# Fitting a nanobody to a helix and two loops: a residue-by-residue account

The target is a DUF6883 domain-containing protein from Chromatiaceae, and the binder is a nanobody. All structures and binding outcomes described here come from computer prediction, not from laboratory measurement. Whether any of these designs really binds is unknown.

Target sequence: MKIPNYSNAVVEARKVADYLLSLKHPEGESKARFFLGWGFSRRRWQLLASALTKHAEENDYSAAIQGKHGTKYVVVGSISAPKGTTPPIKTIWMVDDEEEYPRLITAYPES

Starting design: DVQLQASGGGSVQAGGSLRLSCVASQNLSSDTQMGWYRQVPGSQRERVALIIGDVANYAGSVEGRFTISRDNAKNSIYLQMNNLKPEDSAVYYCRAFLSRPYWGQGTQVTVSS

This is the structural model for those sequences.
């Protein structure tokens, strides 16, 4: 089962460029080392953003965690990286109770 | 707010081509996520193509046949549809993702066998 409304999933530019691909972000640095190491880049952040939306489209969610303001969905599957590898990653999506579309919270290696 | 105007639909024989256009009423950032969606009566809208900056992705059912493109000078995205099949018949919509999603008006595509 895919996350609800996966075709309308949104990956915010700042989430990718200033967090997942930023070695300067205190909470994102460890994630950035992996994505940059796989050939993604801040200059071409759109490649990671596109790959993350595709990740949610192509894989079933493995967990749904209901919270106070919405549900978080965990999606596990491979991502096609610019260096030609297909590493397994986990993506976390939020669907707020008042919103109908998923938005990316974070992403990192599955193993 | 933003108005999206989709056009270019019509009737075509199987194997034919159509080009859809979607024009925004104001300048959009070149990094605005935009997409094409389609809907047949009784079904949910499905995403056909998505573009983020100049990076495109496609639904598997249309990959290799459809091409999404962006012309930032004209505040427009396009969908070039080649080798059309009867199952591609639908109302096609464009969408922009700014602070919230915006929908365009639909344009009908009809592919006869």
């Amino acid at each position: 089962m895919k996350i609800p409304n996966y075709s309308n999933a949104v990956v915010e530019a700042r989430k990718v460029a200033d967090y997942l691909l930023s070695l300067k972000h205190p909470e994102g640095e460890s994630k950035a080392r992996f994505f940059l190491g796989w050939g993604f880049s801040r200059r071409r952040w759109q490649l990671l953003a596109s790959a993350l939306t595709k990740h949610a489209e192509e894989n079933d969610y493995s967990a749904a965690i209901q919270g106070k303001h919405g549900t978080k969905y965990v999606v596990v599957g491979s991502i096609s990286a610019p260096k030609g590898t297909t590493p397994p990653i986990k993506t976390i999506w939020m669907v707020d109770d008042e919103e109908e579309y998923p938005r990316l919270i974070t992403a990192y290696p599955e193993s | 707010d933003v108005q999206l105007q989709a056009s270019g639909g019509g009737s075509v024989q199987a194997g034919g081509s159509l080009r859809l256009s979607c024009v925004a009423s104001q300048n959009l950032s070149s990094d605005t996520q935009m997409g094409w969606y389609r809907q047949v009566p009784g079904s949910q809208r499905e995403r056909v193509a998505l573009i983020i900056g100049d990076v495109a992705n496609y639904a598997g059912s249309v990959e290799g046949r459809f091409t999404i493109s962006r012309d930032n000078a004209k505040n427009s995205i396009y969908l070039q549809m080649n080798n059309l099949k009867p199952e591609d018949s639908a109302v096609y919509y464009c969408r922009a993702f700014l602070s919230r999603p915006y929908w365009g008006q639909g344009t009908q595509v009809t592919v006869s066998s």

Residues are numbered sequentially along each chain, so the nanobody numbers do not follow an antibody scheme.

In its predicted pose, the starting nanobody spans three parts of the target. Its CDR2 lies along helical residues: I52 nestles among W45, Q46, A49 and S50, V55 covers Q46 and L47, L50 meets T53, and N57 hydrogen-bonds to S50. D54 forms a salt bridge with R44 in a neighboring loop. In CDR1, D31 rests against W45 and hydrogen-bonds to Q46. The target's N-terminal loop, around S7 to V10, meets Q33, framework residues Y37 and R47, and CDR3 residues R95 and F97. P101, also in CDR3, packs against Y101 near the target's C-terminal end.

Each trial below changes two binder residues at once and is compared with the incumbent, the best design so far.

## Trial 1: D31W and F97M

D31, in CDR1, packs against the target's W45 and hydrogen-bonds to Q46. F97, in CDR3, packs against N8 and V10. The substitutions put a large aromatic at 31 and a flexible, hydrophobic methionine at 97.

The pair ranks lower than the starting design, which remains the incumbent. W31 still packs on W45 and adds A13, but the bond to Q46 is gone. M97 keeps V10 and loses N8. A likely cost is the acid at 31, since tryptophan cannot replace its charge.

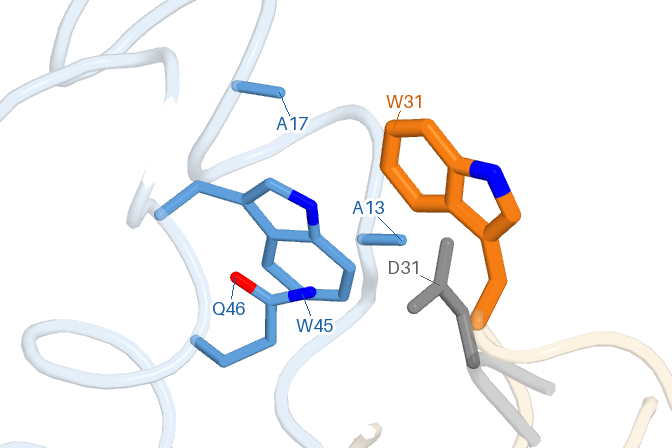
D31W beside target residues A13, A17, W45 and Q46, with the old side chain in gray, the new one in orange and the target in blue. Only one of the repeated predictions is pictured each time, with dashes for its possible hydrogen bonds; the text follows the consensus of the predictions, so the two can differ.

## Trial 2: I52F and S99E

I52 sits in the middle of CDR2, surrounded by the target's W45, Q46, A49 and S50. S99, in CDR3, only grazes Y101. Phenylalanine brings a bulkier, aromatic side chain to 52, and glutamate brings a negative charge to 99.

This variant is predicted to bind much more weakly, so the starting design stays the incumbent. The model finds no dependable placement for it, and the new contacts cannot be read. The ring at 52 may be too large for the space isoleucine fills, though E99 could share the blame.

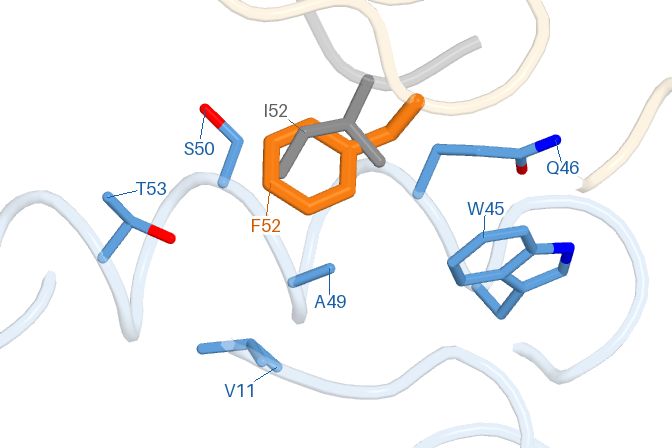
I52F beside target residues V11, W45, Q46, A49, S50 and T53.

## Trial 3: R95K and F97Y

Both residues are in CDR3. R95 packs on the target's N8 and hydrogen-bonds to it, while F97 packs on N8 and V10. Lysine keeps the positive charge at 95, and tyrosine adds a hydroxyl to the ring at 97.

The pair is predicted to improve binding and becomes the incumbent. The pose shifts: K95 now hydrogen-bonds to the backbone of S7, and Y97 packs on A9. Framework residue Y37 gains packing and a hydrogen bond with E57, while Q33 loses its bond to A9. With so much moving together, the contacts do not show which substitution helps.

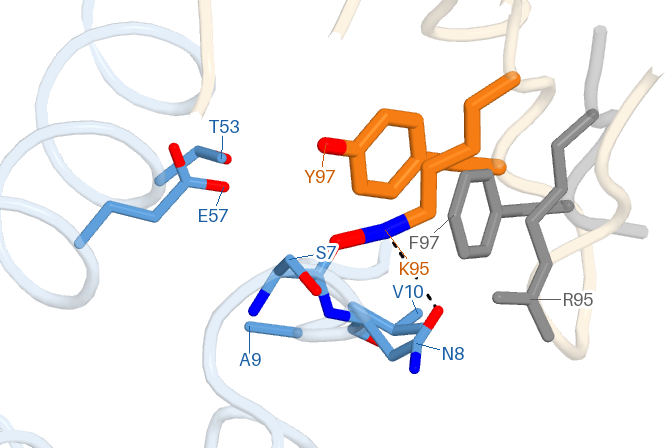
R95K and F97Y beside target residues S7, N8, A9, V10, T53 and E57.

## Trial 4: V55E and S99L

V55, in CDR2, packs on the target's Q46 and L47. In the new incumbent, the backbone of S99 hydrogen-bonds to Y101. The substitutions place an acid at 55 and a greasy leucine at 99.

The result ranks far lower, and the incumbent is unchanged. No reliable pose emerges. A plausible reason is that a charged side chain suits the hydrophobic surface of L47 poorly, but L99 is not cleared.

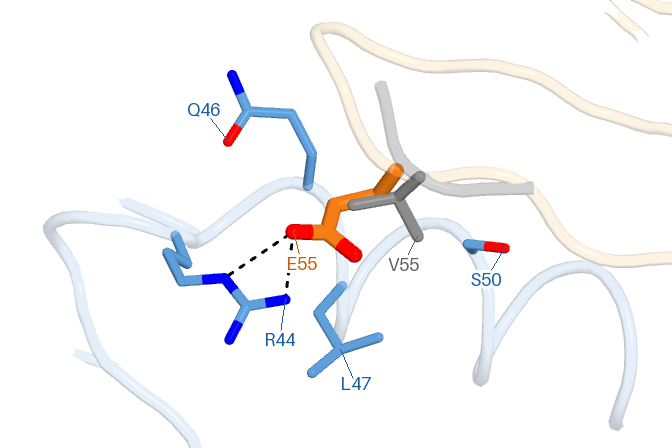
V55E beside target residues R44, Q46, L47 and S50.

## Trial 5: I52S and K95L

I52 still fills its place among W45, Q46, A49 and S50 on the target, and K95 hydrogen-bonds to the backbone of S7. Serine is small and polar; leucine is hydrophobic and uncharged.

Binding is predicted to be severely impaired, and the incumbent holds. The model again gives no pose worth interpreting. Serine probably leaves much of isoleucine's hydrophobic contact unfilled, while leucine's side chain cannot hydrogen-bond to S7. The two effects cannot be separated here.

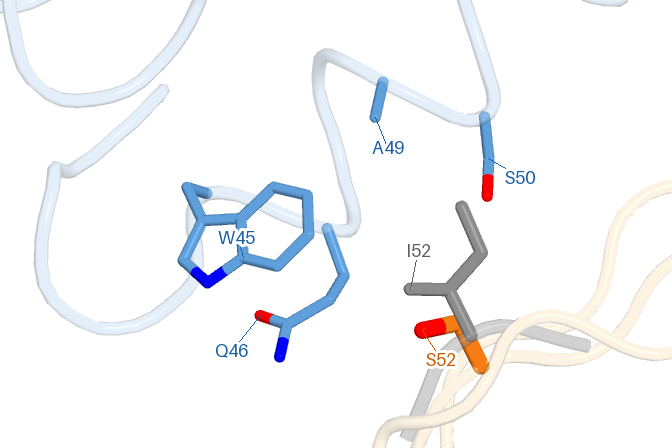
I52S beside target residues W45, Q46, A49 and S50.

## Trial 6: I52V and N57Q

These are gentle CDR2 substitutions. Valine is only slightly smaller than I52, which packs on W45, Q46, A49 and S50. Glutamine is a longer relative of N57, which hydrogen-bonds to both the side chain and the backbone of the target's S50 and packs on K54.

Even so, the pair is predicted to bind far more weakly, and the incumbent stays. No trustworthy arrangement is available to compare. Both changes alter side-chain length while keeping its general character, so the fit here may depend closely on size.

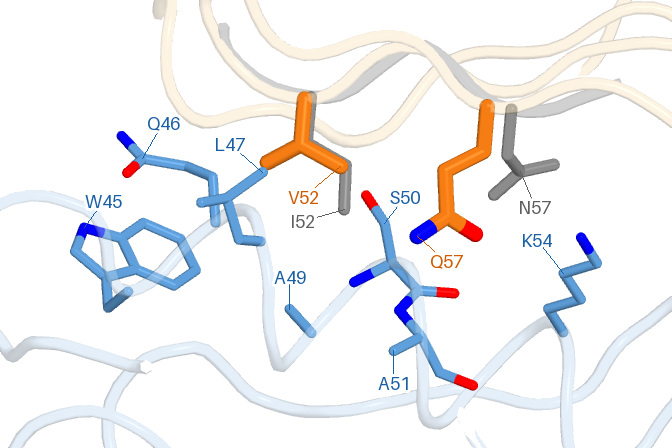
I52V and N57Q beside target residues W45, Q46, L47, A49, S50, A51 and K54.

## Trial 7: I52P and Y97K

Here I52, with its four helical neighbors on the target, becomes proline. Y97, which packs on A9 from CDR3, becomes lysine.

The design falls far below the incumbent, which is retained. Its interface cannot be resolved with any certainty. Proline's compact ring probably cannot reproduce isoleucine's packing, and lysine swaps an aromatic surface for a charge beside A9. Either could contribute.

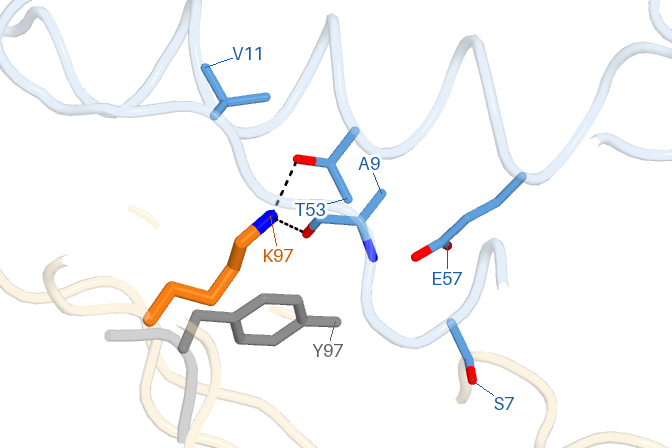
Y97K beside target residues S7, A9, V11, T53 and E57.

## Trial 8: K95L and S99P

Both substitutions are in CDR3. K95 hydrogen-bonds to the backbone of the target's S7, and the backbone of S99 hydrogen-bonds to Y101. Leucine and proline replace them.

The pair ranks lower, so nothing is carried forward. This time the pose is readable: L95 makes only marginal contact with S7 and N8, and P99 does little more than brush V10. Both hydrogen bonds are lost, which probably explains the decline.

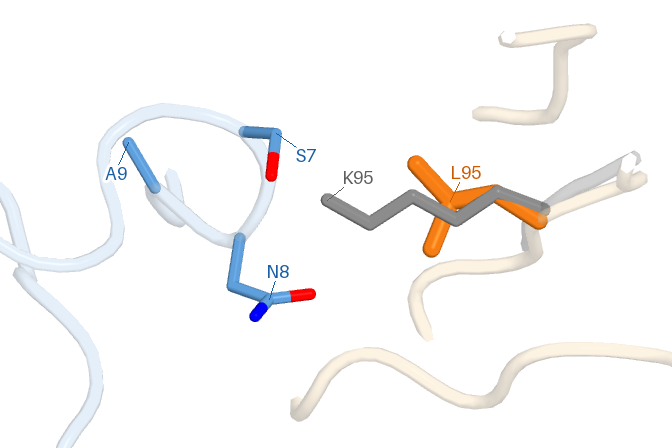
K95L beside target residues S7, N8 and A9.

## Trial 9: L50I and N57D

L50, in CDR2, packs on the target's T53. N57 holds S50 through two hydrogen bonds and packs on K54. Isoleucine rearranges the same hydrophobic bulk at 50, and aspartate adds a negative charge at 57.

The variant is predicted to bind much more weakly, leaving the incumbent in place. Yet I50 packs on both S50 and T53, and D57 keeps one bond to S50 while forming a salt bridge with K54. The bond to S50's backbone is lost, as is Y97's packing on A9. These contacts do not account for so large a drop.

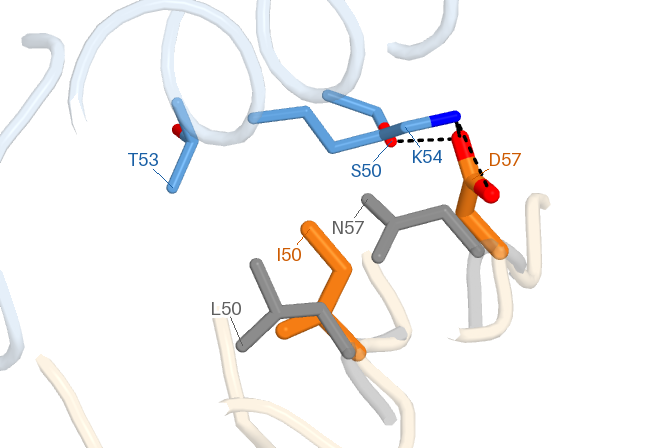
L50I and N57D beside target residues S50, T53 and K54.

## Trial 10: D31N and Y58D

D31 packs on the target's W45 and hydrogen-bonds to Q46. Y58, at the edge of CDR2, hardly meets K54. Asparagine removes the charge at 31 while keeping a similar shape; aspartate replaces a large ring at 58 with a small acid.

Binding is predicted to be impaired, and the incumbent remains. N31 keeps both of D31's contacts, and D58 touches K54 as little as Y58 did. The lost charge at 31 may matter, but the contacts do not settle it.

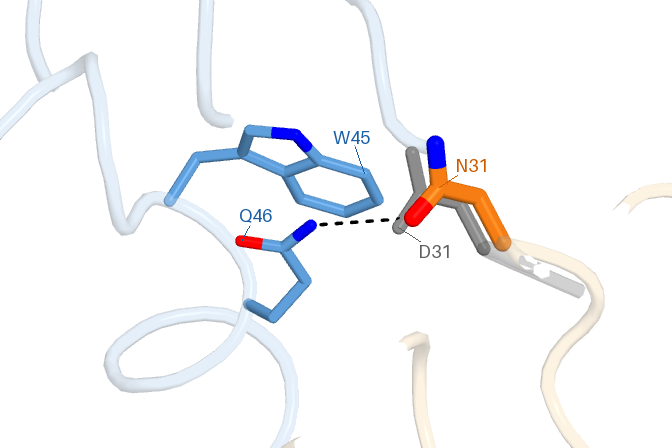
D31N beside target residues W45 and Q46.

## Trial 11: D54S and P101D

D54, in CDR2, forms a salt bridge with the target's R44. P101, late in CDR3, packs on N8 and Y101. Serine removes a charge at one end of the interface, and aspartate introduces one at the other.

This pair ranks far lower and is not kept. No firm pose is predicted. Serine cannot form the salt bridge with R44, a likely loss, but P101D may be equally harmful.

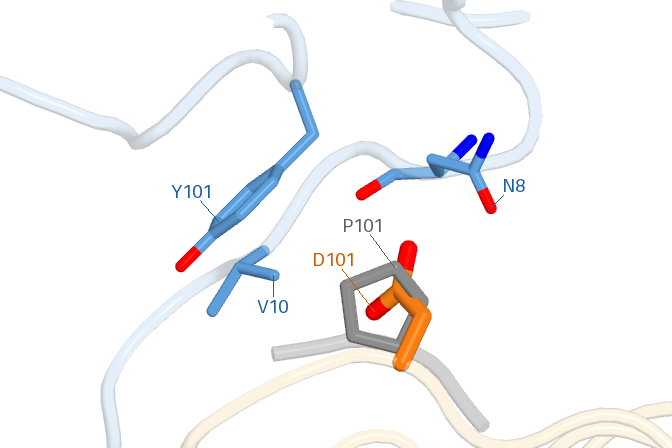
P101D, laid onto the earlier design's pose, beside target residues N8, V10 and Y101.

## Trial 12: N57G and L98V

N57 hydrogen-bonds twice to the target's S50 and packs on K54. L98, in CDR3, lightly touches V10. Glycine strips the side chain from 57, and valine trims the one at 98.

The variant is predicted to bind more weakly, and the incumbent stands. Neither G57 nor V98 makes a lasting contact with the target, and R47's salt bridge with E58 disappears. Glycine has no side chain to hold S50, the simplest explanation for at least part of the loss.

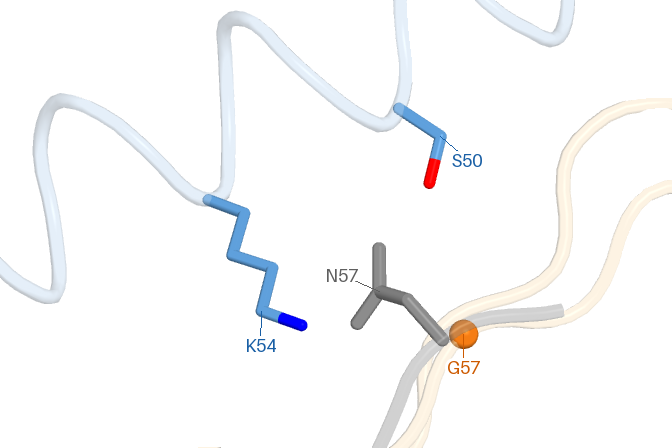
N57G beside target residues S50 and K54.

## Trial 13: I52Y and Y97F

I52 packs among W45, Q46, A49 and S50 on the target; tyrosine is larger and carries a hydroxyl. Y97 packs on A9, and phenylalanine keeps its ring while removing the hydroxyl.

The outcome is far worse than the incumbent, which continues unchanged. The model offers no secure placement. Tyrosine's bulk at 52 is a reasonable suspect, although the paired change at 97 prevents a clean verdict.

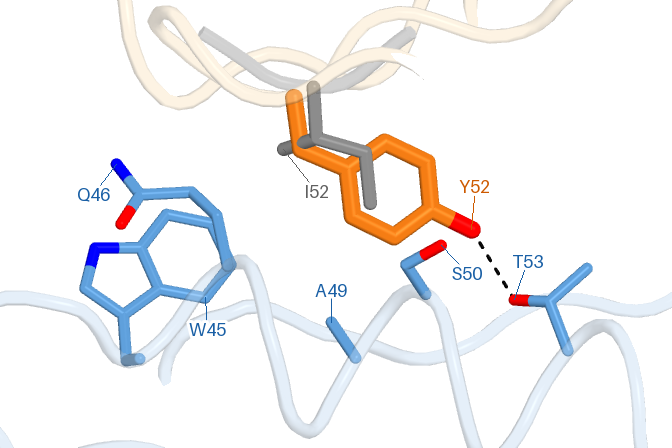
I52Y beside target residues W45, Q46, A49, S50 and T53.

## Trial 14: V55Y and R100L

V55 packs on the target's Q46 and L47, while R100, in CDR3, packs on Y101. Tyrosine adds a large ring at 55, and leucine removes the positive charge at 100.

Together they are predicted to impair binding badly, and the incumbent is kept. No clear interface is available. Tyrosine may be too bulky for valine's position, but the loss of R100 could also count.

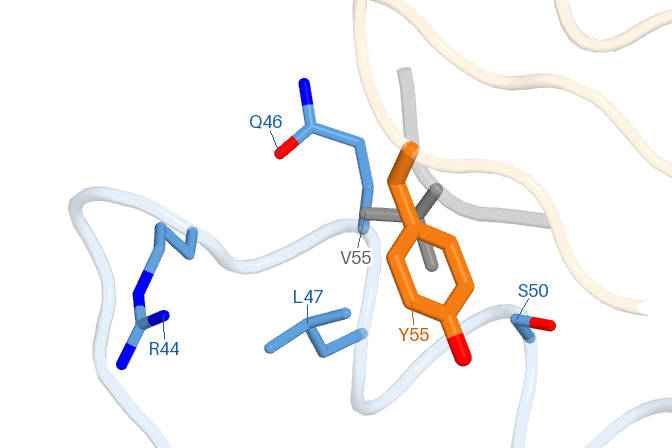
V55Y beside target residues R44, Q46, L47 and S50.

## Trial 15: D31E and Y97Q

D31 packs on the target's W45 and hydrogen-bonds to Q46; glutamate keeps its charge on a longer side chain. Y97 packs on A9, and glutamine exchanges the ring for a polar amide.

The pair ranks higher and becomes the incumbent. E31 preserves both contacts. Q97 now packs on V10 and hydrogen-bonds to the backbone of V11. That added polar contact may help, but the two substitutions are not tested apart.

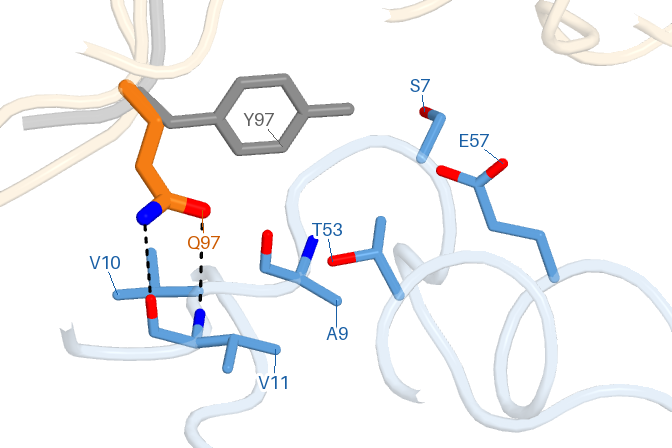
Y97Q beside target residues S7, A9, V10, V11, T53 and E57.

## Trial 16: V55I and N57E

Both substitutions are in CDR2. V55 packs on the target's Q46 and L47, and in this incumbent N57 makes a single hydrogen bond to S50. Isoleucine is slightly larger than valine; glutamate is longer than asparagine and negatively charged.

The design is predicted to bind far more weakly, so E31 and Q97 stay with V55 and N57. The pose shifts, I55 loses steady contact, and E31 leaves W45 and Q46 for a salt bridge with R44. E57 pairs with K54 but also sits near E58, where like charges probably repel.

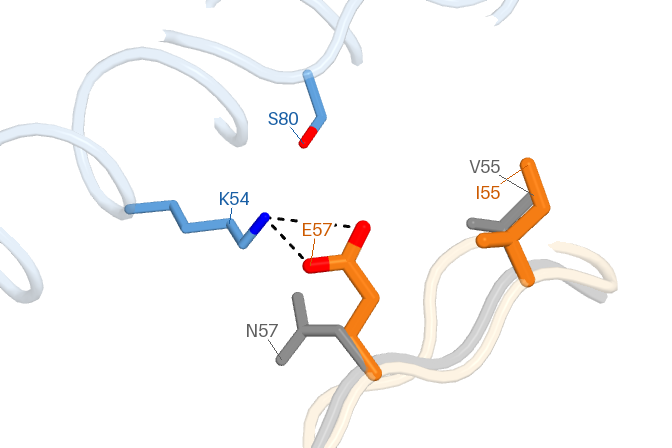
V55I and N57E beside target residues K54 and S80, with the old binder laid onto the new pose.

## Trial 17: V55Q and P101L

V55 covers Q46 and L47 on the target, and P101 packs on N8 and Y101. Glutamine is longer and polar; leucine is hydrophobic but more flexible than proline.

This combination falls far below the incumbent and is dropped. Its pose is too uncertain to interpret. Glutamine's polarity may suit L47 poorly, though the change at 101 remains a possible cause.

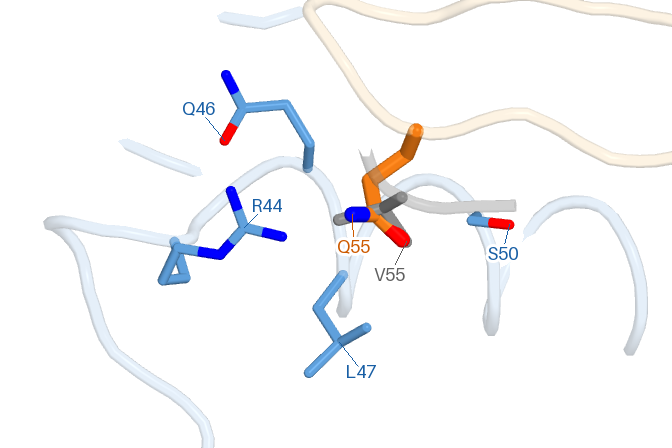
V55Q beside target residues R44, Q46, L47 and S50.

## Trial 18: Q97M and S99Y

Q97 packs on the target's V10 and hydrogen-bonds to the backbone of V11. The backbone of S99 hydrogen-bonds to Y101. Methionine is hydrophobic where glutamine is polar, and tyrosine is far larger than serine.

The pair is predicted to bind more tightly and becomes the incumbent. M97 keeps V10 but gives up the bond to V11, while the backbone of Y99 bonds to R103 instead of Y101. Methionine's hydrophobic match with V10 may help, but the contacts do not fully explain the gain or divide the credit.

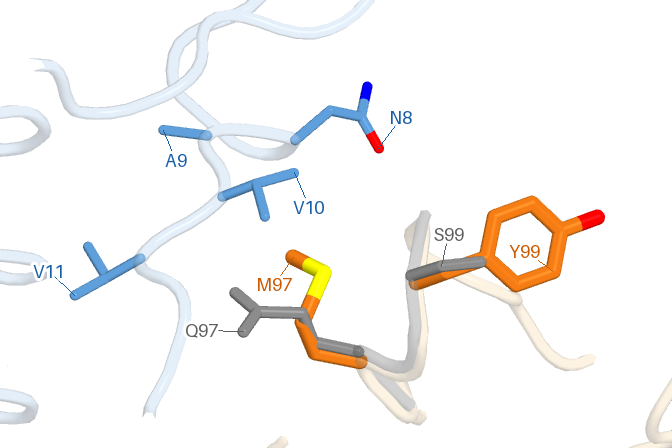
Q97M and S99Y beside target residues N8, A9, V10 and V11.

## The final design

The last incumbent is the overall best, and it ranks far higher than the starting design. It carries D31E, R95K, F97M and S99Y.

Final design: DVQLQASGGGSVQAGGSLRLSCVASQNLSSETQMGWYRQVPGSQRERVALIIGDVANYAGSVEGRFTISRDNAKNSIYLQMNNLKPEDSAVYYCKAMLYRPYWGQGTQVTVSS

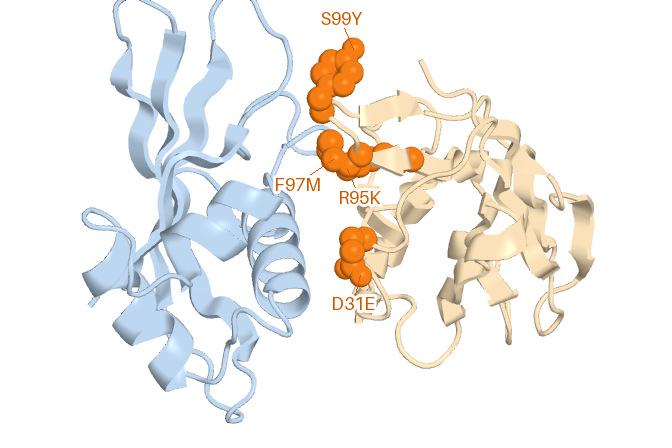
The whole final complex, with the target in pale blue, the binder in pale orange and the side chains that differ from the start as orange spheres.

## What this target wants from a binder

The predictions favor a close-fitting hydrophobic center in CDR2. Isoleucine at 52 sits among the target's W45, Q46, A49 and S50, and every replacement tried, whether larger, smaller or more polar, came with a large predicted loss. Valine at 55, over Q46 and L47, shows the same pattern. All these substitutions came in pairs, so the evidence is consistent rather than conclusive, but both residues are best left alone.

Around that center, the predictions favor specific polar partners. An acid at 31 suits W45 and Q46: glutamate appears in an improved design, while tryptophan and asparagine appear in weaker ones. Asparagine at 57 reaches S50, and its longer, charged or missing side-chain replacements all accompany losses. Aspartate at 54 is worth keeping for its salt bridge with R44, though its only test was shared with a change at 101.

Along the N-terminal loop, lysine at 95 can hydrogen-bond to the backbone of S7, and both designs with leucine there fare worse. Position 97 is more adaptable: tyrosine, glutamine and methionine each appear in an improved design, but methionine also appears in a weaker one, so its partners matter. Tyrosine at 99 is favored only in combination with methionine at 97. Near the target's Y101, R100 and P101 are sensible to retain, although neither was tested alone.

The main things to avoid are resizing the residues at 52 and 55, losing the acid at 31, and assuming that a new salt bridge guarantees a gain. Both acids tried at 57 paired with K54, and both designs were predicted to bind far more weakly.